The target is a DUF4351 domain-containing protein from Cyanophyceae.

Target sequence: MSSLYFQAELSTILPQQQEGVMEIVTSWMEQGMRQATVSLVQRLLNRRCGGISPELDLAVQQLSTPQLEELSEALLDFTSEADLVAWLNERTEG

Starting nanobody, numbered sequentially along the chain: QVQLQESGGGLVQAGGSLRLSCAASGITSAFYRMAWYRQTPGKQRERIAIIRFAGVTKYVDSVKGRFTISRDDAKNTMYLQMNSLIPEDTAVYYCNLKEFNYYGEDEFWGRGTQVTVSS

Predicted starting complex, target first:
Amino acid sequence: MSSLYFQAELSTILPQQQEGVMEIVTSWMEQGMRQATVSLVQRLLNRRCGGISPELDLAVQQLSTPQLEELSEALLDFTSEADLVAWLNERTEG
Amino acid sequence: QVQLQESGGGLVQAGGSLRLSCAASGITSAFYRMAWYRQTPGKQRERIAIIRFAGVTKYVDSVKGRFTISRDDAKNTMYLQMNSLIPEDTAVYYCNLKEFNYYGEDEFWGRGTQVTVSS
């Protein structure tokens, strides 16, 4: 409902302005989806590892969406915080 | 923005030692790593030591066993202990830091410090 209403209102402005508004809305949606993914991954990590330090929580918040997806697969095999540390460390080789 | 300041370079006789320091300020990511590079005139800058997020270190063969990279997280300072120096170690040494963020990576360089090893 609100998405259809937004699209109808968007059609009332110039095409160049429409492109700018759509870019902003898309960015907000992507940020929201990423933050939800971070929250889910952090919750799963806490259950798999028995808790993780605030320092590691902050590092997980810096992961890209593709990296979060990779971590969500890898964490299925985690048994401790040390497994997360090793996984993150491997991503800092470059 | 990250700023890096090297110190500890200078002139030393072959067989001697030097300790380089790199003070970092303005780090905004909990997810970063630091490294030492060196460059001689006419050659490409070479990464010689790296200390990764969890403190795991790696060295190129030419310095392995002689150089030790370390980090004091409380001071945001990285060190390079250089022992058994040889004339081939003469170079400008650069501190390097890379921050990892959800939107990409940001890389920062110090201005460099000269190390000269006389025979």
């Amino acid at each position: 409902m609100s998405s259809l209403y937004f699209q109808a209102e968007l059609s009332t402005i110039l095409p160049q302005q429409q492109e700018g508004v759509m870019e902003i809305v898309t960015s907000w949606m992507e940020q929201g989806m990423r933050q939800a993914t971070v929250s889910l991954v952090q919750r799963l990590l806490n259950r798999r590892c028995g808790g993780i330090s605030p320092e590691l929580d902050l590092a997980v918040q810096q992961l890209s969406t593709p990296q979060l997806e990779e971590l969500s697969e890898a964490l299925l095999d985690f048994t401790s915080e040390a497994d997360l540390v090793a996984w993150l460390n491997e991503r800092t080789e470059g | 923005q990250v700023q890096l300041q090297e110190s500890g370079g200078g002139l030393v006789q072959a067989g001697g030692s030097l300790r380089l320091s790199c003070a970092a300020s303005g780090i905004t990511s909990a997810f970063y790593r630091m490294a030492w590079y060196r460059q001689t005139p006419g050659k490409q800058r070479e990464r010689i030591a790296i200390i990764r997020f969890a403190g795991v270190t790696k060295y190129v063969d030419s310095v392995k066993g002689r150089f030790t990279i370390s980090r004091d997280d409380a001071k945001n300072t990285m060190y390079l202990q250089m022992n058994s120096l040889i004339p081939e170690d003469t170079a400008v040494y650069y501190c390097n830091l890379k921050e990892f963020n959800y939107y990409g990576e940001d890389e920062f360089w110090g201005r460099g410090t000269q190390v000269t090893v006389s025979s």

All structures and binding effects here are model predictions, and experiments might show otherwise.

## Variant 1: F31S, R33Q

In the binder's CDR1, F31 lay against target A59, Q62, L63, L88 and T92, while R33 touched target T92 and hydrogen-bonded to the G94 backbone. The variant was predicted to bind far more loosely than the starting design, which remained the current lead. No reliable pose emerged. Serine was probably too small and polar for the largely hydrophobic patch under F31.

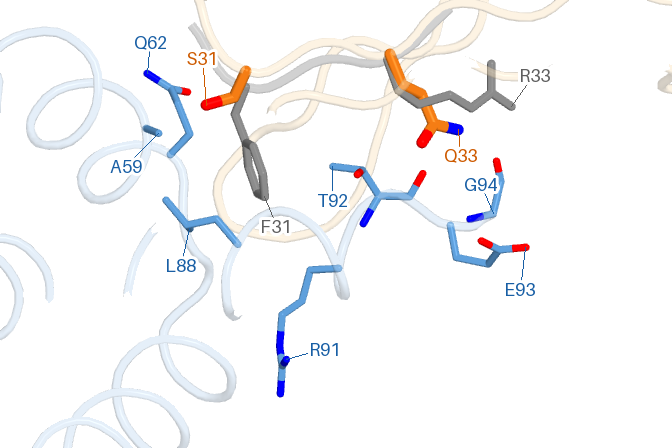
F31S and R33Q overlaid on the earlier pose near target A59, Q62, L88, T92 and G94, with old side chains gray, new ones orange and target residues blue. Dashes in these pictures mark polar contacts in a single prediction; the description keeps to bonds found in a majority of the models.

## Variant 2: R52L, A54N, Y102E

In CDR2, R52 formed a salt bridge with target E93, and A54 hydrogen-bonded through its backbone to target N89. CDR3's Y102 touched target R34 and shared a backbone hydrogen bond with Q62. Relative to the current lead, predicted affinity fell. With the pose uncertain, no single mutation could be blamed.

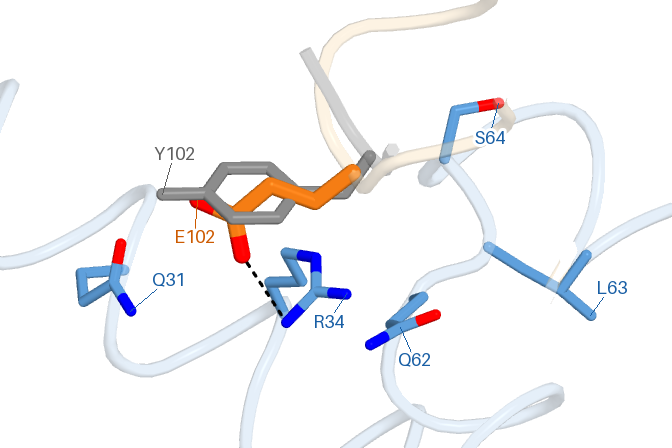
Y102E near target R34 and Q62.

## Variant 3: A54P, F100G

Binder A54 bonded to target N89, and F100 in CDR3 rested on target T92. The model flagged a large affinity loss and could not place the binder confidently. Proline lacks a backbone amide hydrogen and glycine has no side chain, so both contacts may have suffered.

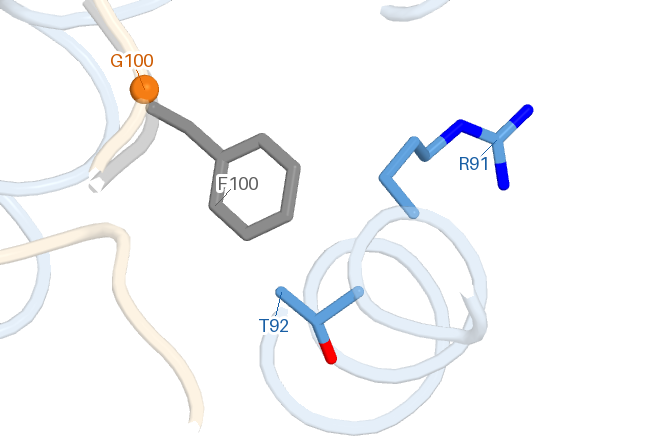
F100G overlaid on the earlier pose beside target R91 and T92.

## Variant 4: V56I, F100N

Binder V56 in CDR2 leaned on target N89, and F100 on target T92. Binding was predicted to be looser than the current lead's, with no dependable pose. Isoleucine was a modest change, but asparagine may have been a poor partner for the threonine's methyl group.

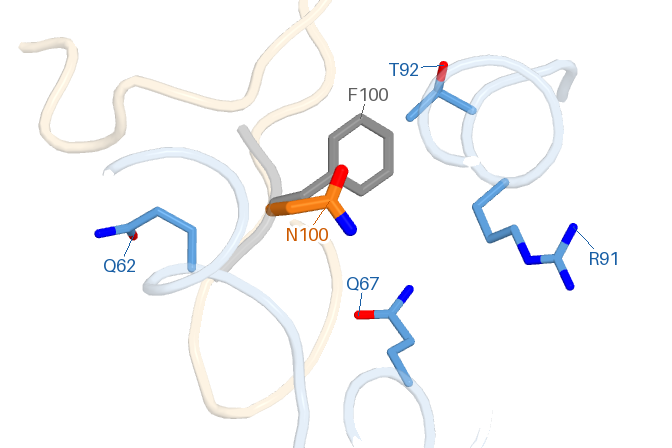
F100N near target R91 and T92.

## Variant 5: S29L, Y102N

Binder S29 in CDR1 only grazed target Q62, whereas Y102 bonded to that residue's backbone and lay against target R34. Modelled affinity dropped far below the current lead's, and the pose was unresolved. Asparagine perhaps offered too little nonpolar surface to R34.

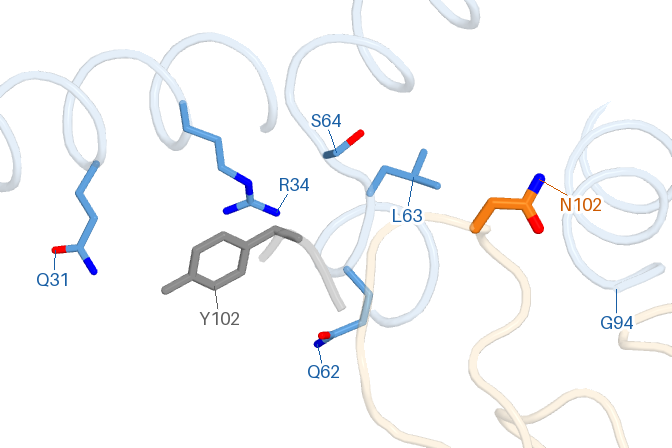
Y102N overlaid on the earlier pose near target R34 and Q62.

## Variant 6: R33K, N101R, Y102R

Binder R33 reached target T92 and G94, N101 brushed target Q62, and Y102 met target R34 and Q62. The prediction signalled a large loss of affinity, without a trustworthy pose. Two added arginines near target R34 could have caused repulsion, and lysine may not have reproduced R33's hydrogen bonding.

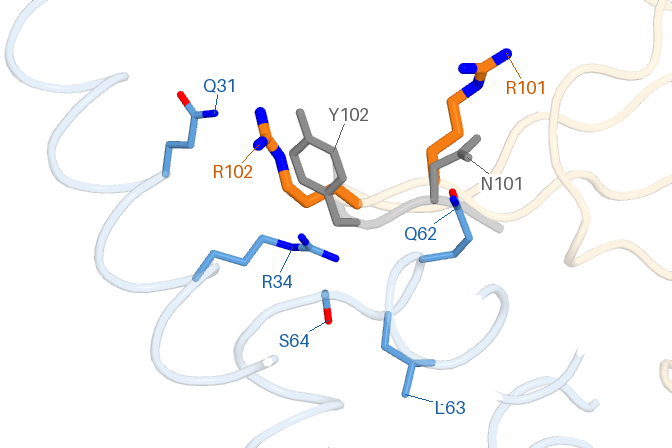
Y102R and N101R near target R34 and Q62.

## Variant 7: I50V, R52N

Binder I50 in CDR2 skimmed target T92, E93 and G94, while R52 lay on T92 and paired with E93. This binder was expected to be much looser than the current lead, and its placement was uncertain. Shortening both side chains may have left the target's helix end poorly covered.

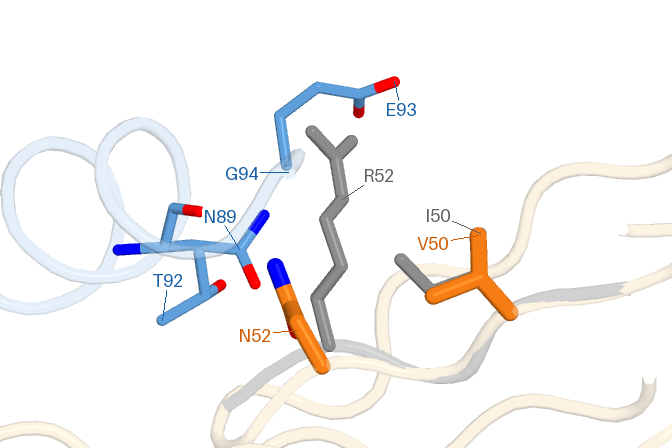
R52N and I50V overlaid on the earlier pose near target T92, E93 and G94.

## Variant 8: R52Y, V56N, F100H

Binder R52 engaged target T92 and E93, V56 touched target N89, and F100 covered target T92. Against the current lead, computed affinity was lower. No firm pose was available, though making positions 56 and 100 more polar plausibly weakened their packing.

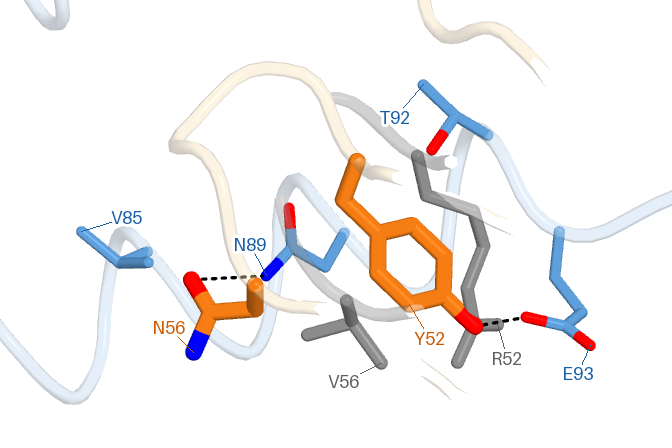
R52Y and V56N near target N89, T92 and E93.

## Variant 9: F31I, R52H

Binder F31 occupied the patch around target A59, L63 and L88, and R52 paired with target E93. The model pointed to a large affinity loss and gave no convincing pose. Isoleucine is hydrophobic, but its branch next to the backbone may have fitted poorly. Histidine's share of the loss was unknown.

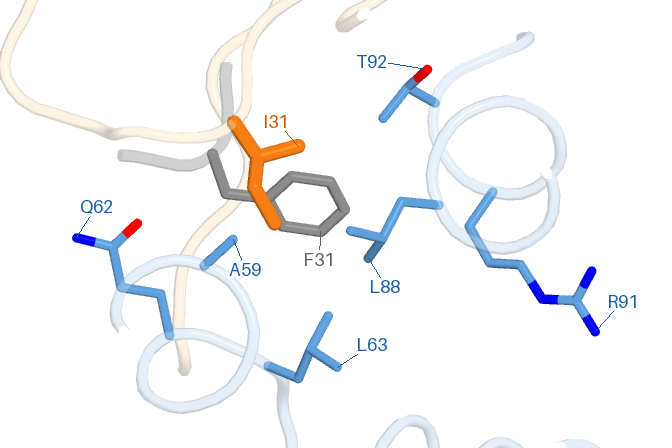
F31I near target A59, Q62, L63, L88 and T92.

## Variant 10: I50F, R52K, F100L

Binder I50 lightly touched target T92 through G94, R52 bridged to E93, and F100 sat on T92. Predicted binding was far looser than the current lead's, and the pose was unreliable. Keeping a positive charge at 52 and a hydrophobic residue at 100 was not enough, possibly because the ring at 50 crowded its neighbors.

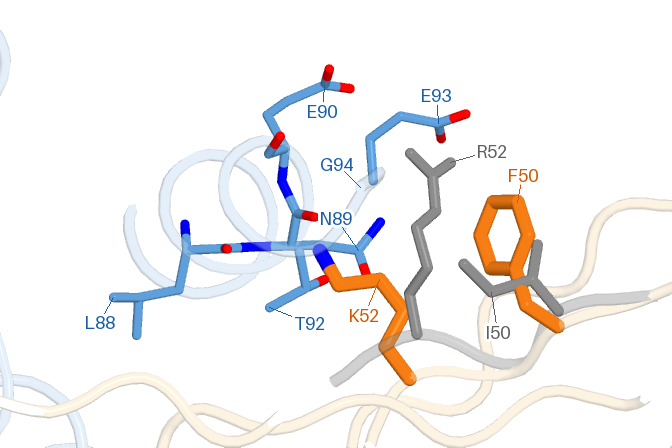
R52K and I50F overlaid on the earlier pose near target T92, E93 and G94.

## Variant 11: A54V, F100T

Binder A54 nestled against target N89, and F100 against target T92. Relative to the current lead, still the starting design, predicted affinity fell sharply. No pose was well supported. Valine may have been too bulky at 54, or threonine too small and polar at 100.

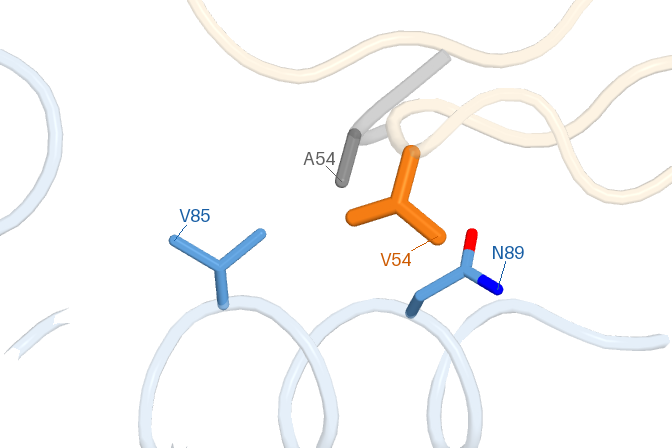
A54V beside target V85 and N89.

## Variant 12: F31L, F100I, Y102P

Binder F31 spanned target A59, Q62, L63, L88 and T92, F100 touched T92, and Y102 contacted R34 and Q62. The model flagged an affinity gain, and this variant became the current lead.

L31 kept target A59, Q62 and T92, and I100 stayed on T92. P102 lost the backbone hydrogen bond but lay against both R34 and Q62. Binder F53 left target T92, reached E55 and took over from A54 in bonding to N89. Compact nonpolar side chains may have let the loops settle better, with proline stiffening CDR3, but no mutation was tested alone.

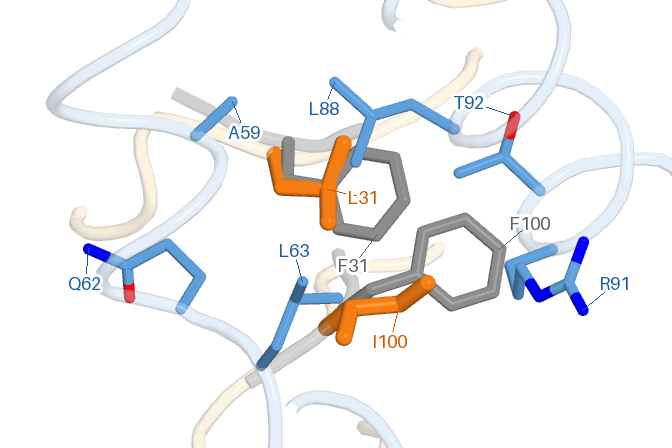
F31L and F100I near target A59, Q62, R91 and T92.

## Variant 13: S29H, F53N, P102N

Binder S29 grazed target Q62, and P102 touched target R34 and Q62. In CDR2, F53 covered target E55, L56 and A59 and bonded to N89 through its backbone. The variant was predicted to be much looser than the current lead and had no settled pose. The asparagines probably gave up useful nonpolar packing.

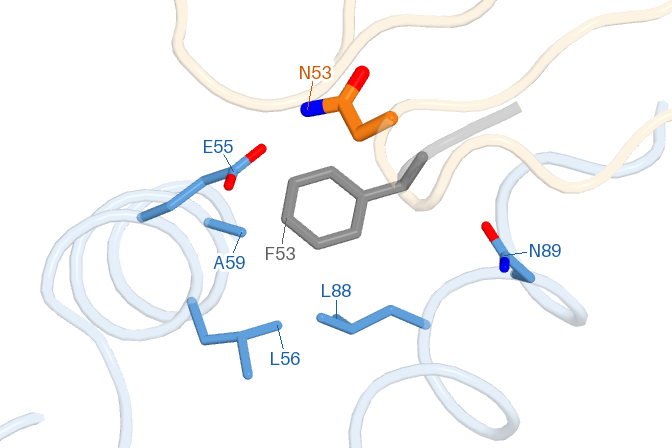
F53N overlaid on the earlier pose near target E55, L56, A59 and N89.

## Variant 14: R52F, G55D

Binder R52 lay along target N89 and E93, forming a salt bridge with the latter, while G55 in CDR2 had no lasting target contact. Predicted affinity rose greatly over the current lead, and both mutations were carried forward.

F52 still touched N89 and E93, and D55 made no stable contact. Binder framework residue R47 gained a salt bridge to target E93, while R33 lost its bond to target G94. The ring may have packed well while R47 supplied the charge. Since tyrosine and histidine at 52 had appeared in losing combinations, a ring alone was no guarantee, and D55 may have helped by shaping the loop.

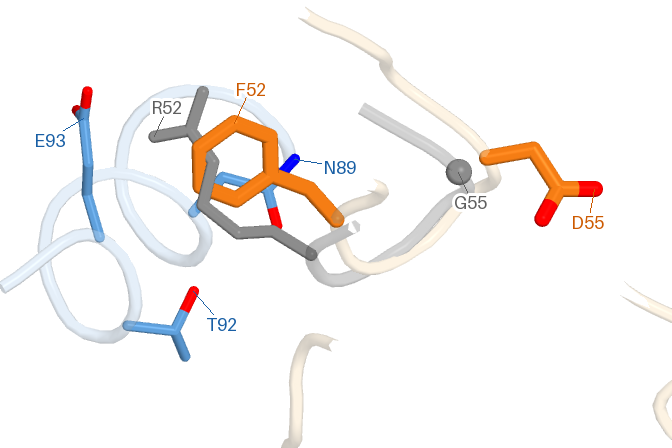
R52F and G55D near target N89, T92 and E93.

## Variant 15: Y32H, F53L

Binder Y32 in CDR1 had no persistent target contact, and F53 covered target E55, L56 and A59 while bonding to N89. The prediction indicated an affinity gain, making this the current lead.

H32 just brushed target T92. L53 touched E55 and L88 and kept the backbone bond to N89. Binder S29 settled on target Q62, L31 reached target L63, and framework R71 formed a salt bridge with target E55, although R47 lost its bridge to E93. The smaller leucine may have allowed a closer fit, but its effect could not be separated from that of H32.

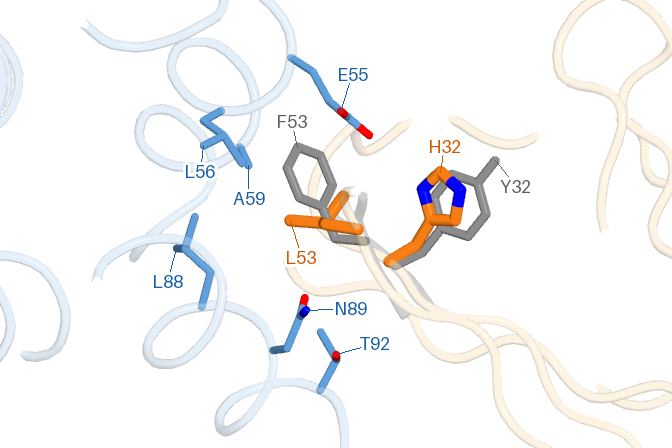
F53L and Y32H near target E55, L88, N89 and T92.

## Variant 16: L31N, L53I, A54M

Binder L31 filled the patch of target A59, Q62, L63, L88 and T92. L53 touched target E55 and L88 and bonded to N89, and A54 rested on target V85. Binding was predicted to be far looser than the current lead's.

N31 hydrogen-bonded to A59 and Q62 but left L63, L88 and T92. I53 kept only E55, M54 added target L56, and the salt bridge from binder R71 disappeared. New hydrogen bonds, including ones from binder S29 and A30 to target Q62, apparently could not repay these losses.

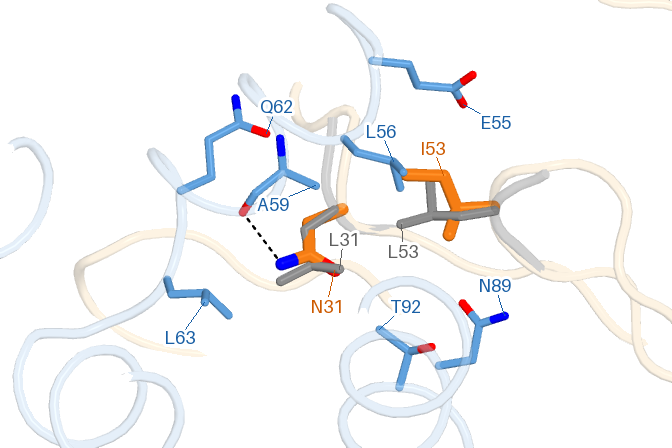
L31N and L53I near target E55, A59, Q62, L63 and N89.

## Variant 17: A30N, L31Y

Binder A30 in CDR1 touched target L58, beside L31 in its largely hydrophobic patch. Predicted affinity was neither clearly raised nor lowered, so the current lead stayed.

N30 remained on L58. Y31 kept leucine's partners and added a hydrogen bond to the target L88 backbone. Binder L53 reached target L56 and A54 bonded to target E55, but I100 left target R91. The patch seemed to accept an aromatic ring, with gains and losses roughly cancelling.

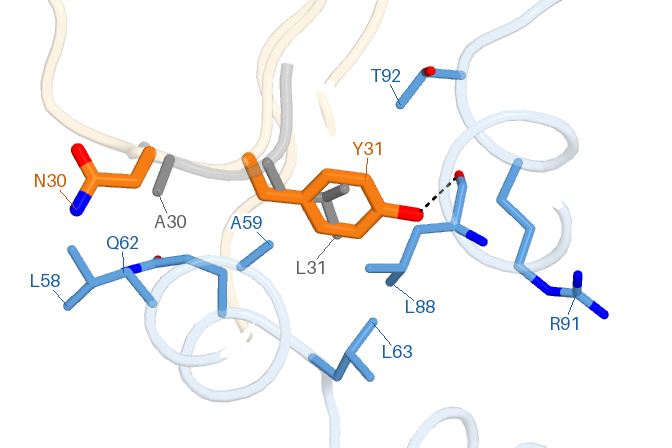
L31Y and A30N near target L58, A59, Q62, L63 and L88.

## What this target wants from a binder

The best design was variant 15, carrying F31L, Y32H, R52F, F53L, G55D, F100I and Y102P. It had a confidently modelled interface and was predicted to bind far more tightly than the start.

Final sequence: QVQLQESGGGLVQAGGSLRLSCAASGITSALHRMAWYRQTPGKQRERIAIIFLADVTKYVDSVKGRFTISRDDAKNTMYLQMNSLIPEDTAVYYCNLKEINPYGEDEFWGRGTQVTVSS

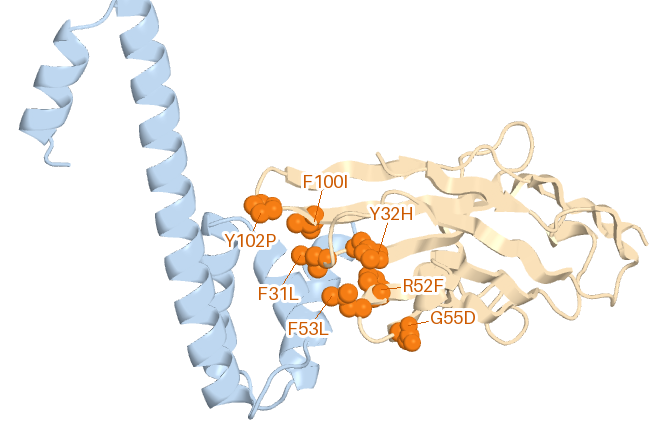
The final complex, with the target pale blue, the binder pale orange and side chains that differ from the start as orange spheres.

The predictions favored leucine or an aromatic residue at binder position 31, covering target A59, Q62, L63, L88 and T92. In CDR2 they favored phenylalanine at 52 against target N89 and E93, leucine at 53 against E55 and L88, and a small alanine at 54 beside V85. In CDR3 they favored isoleucine at 100 on target R91 and T92, and proline at 102 on R34 and Q62. Around this nonpolar packing, binder K58 and R71 formed salt bridges with target E93 and E55, while R33 and R47 bonded to the backbone of target T92 and E93.

The predictions disfavored variants with small polar residues at 31, 53 or 100, charged residues or asparagine at 102, or replacements for R33 or A54. Shape seemed to matter too, since leucine appeared in improved variants at 31 and 53 but isoleucine only in weaker ones, with the reverse at 100. Every variant combined mutations, so these preferences remain inferences.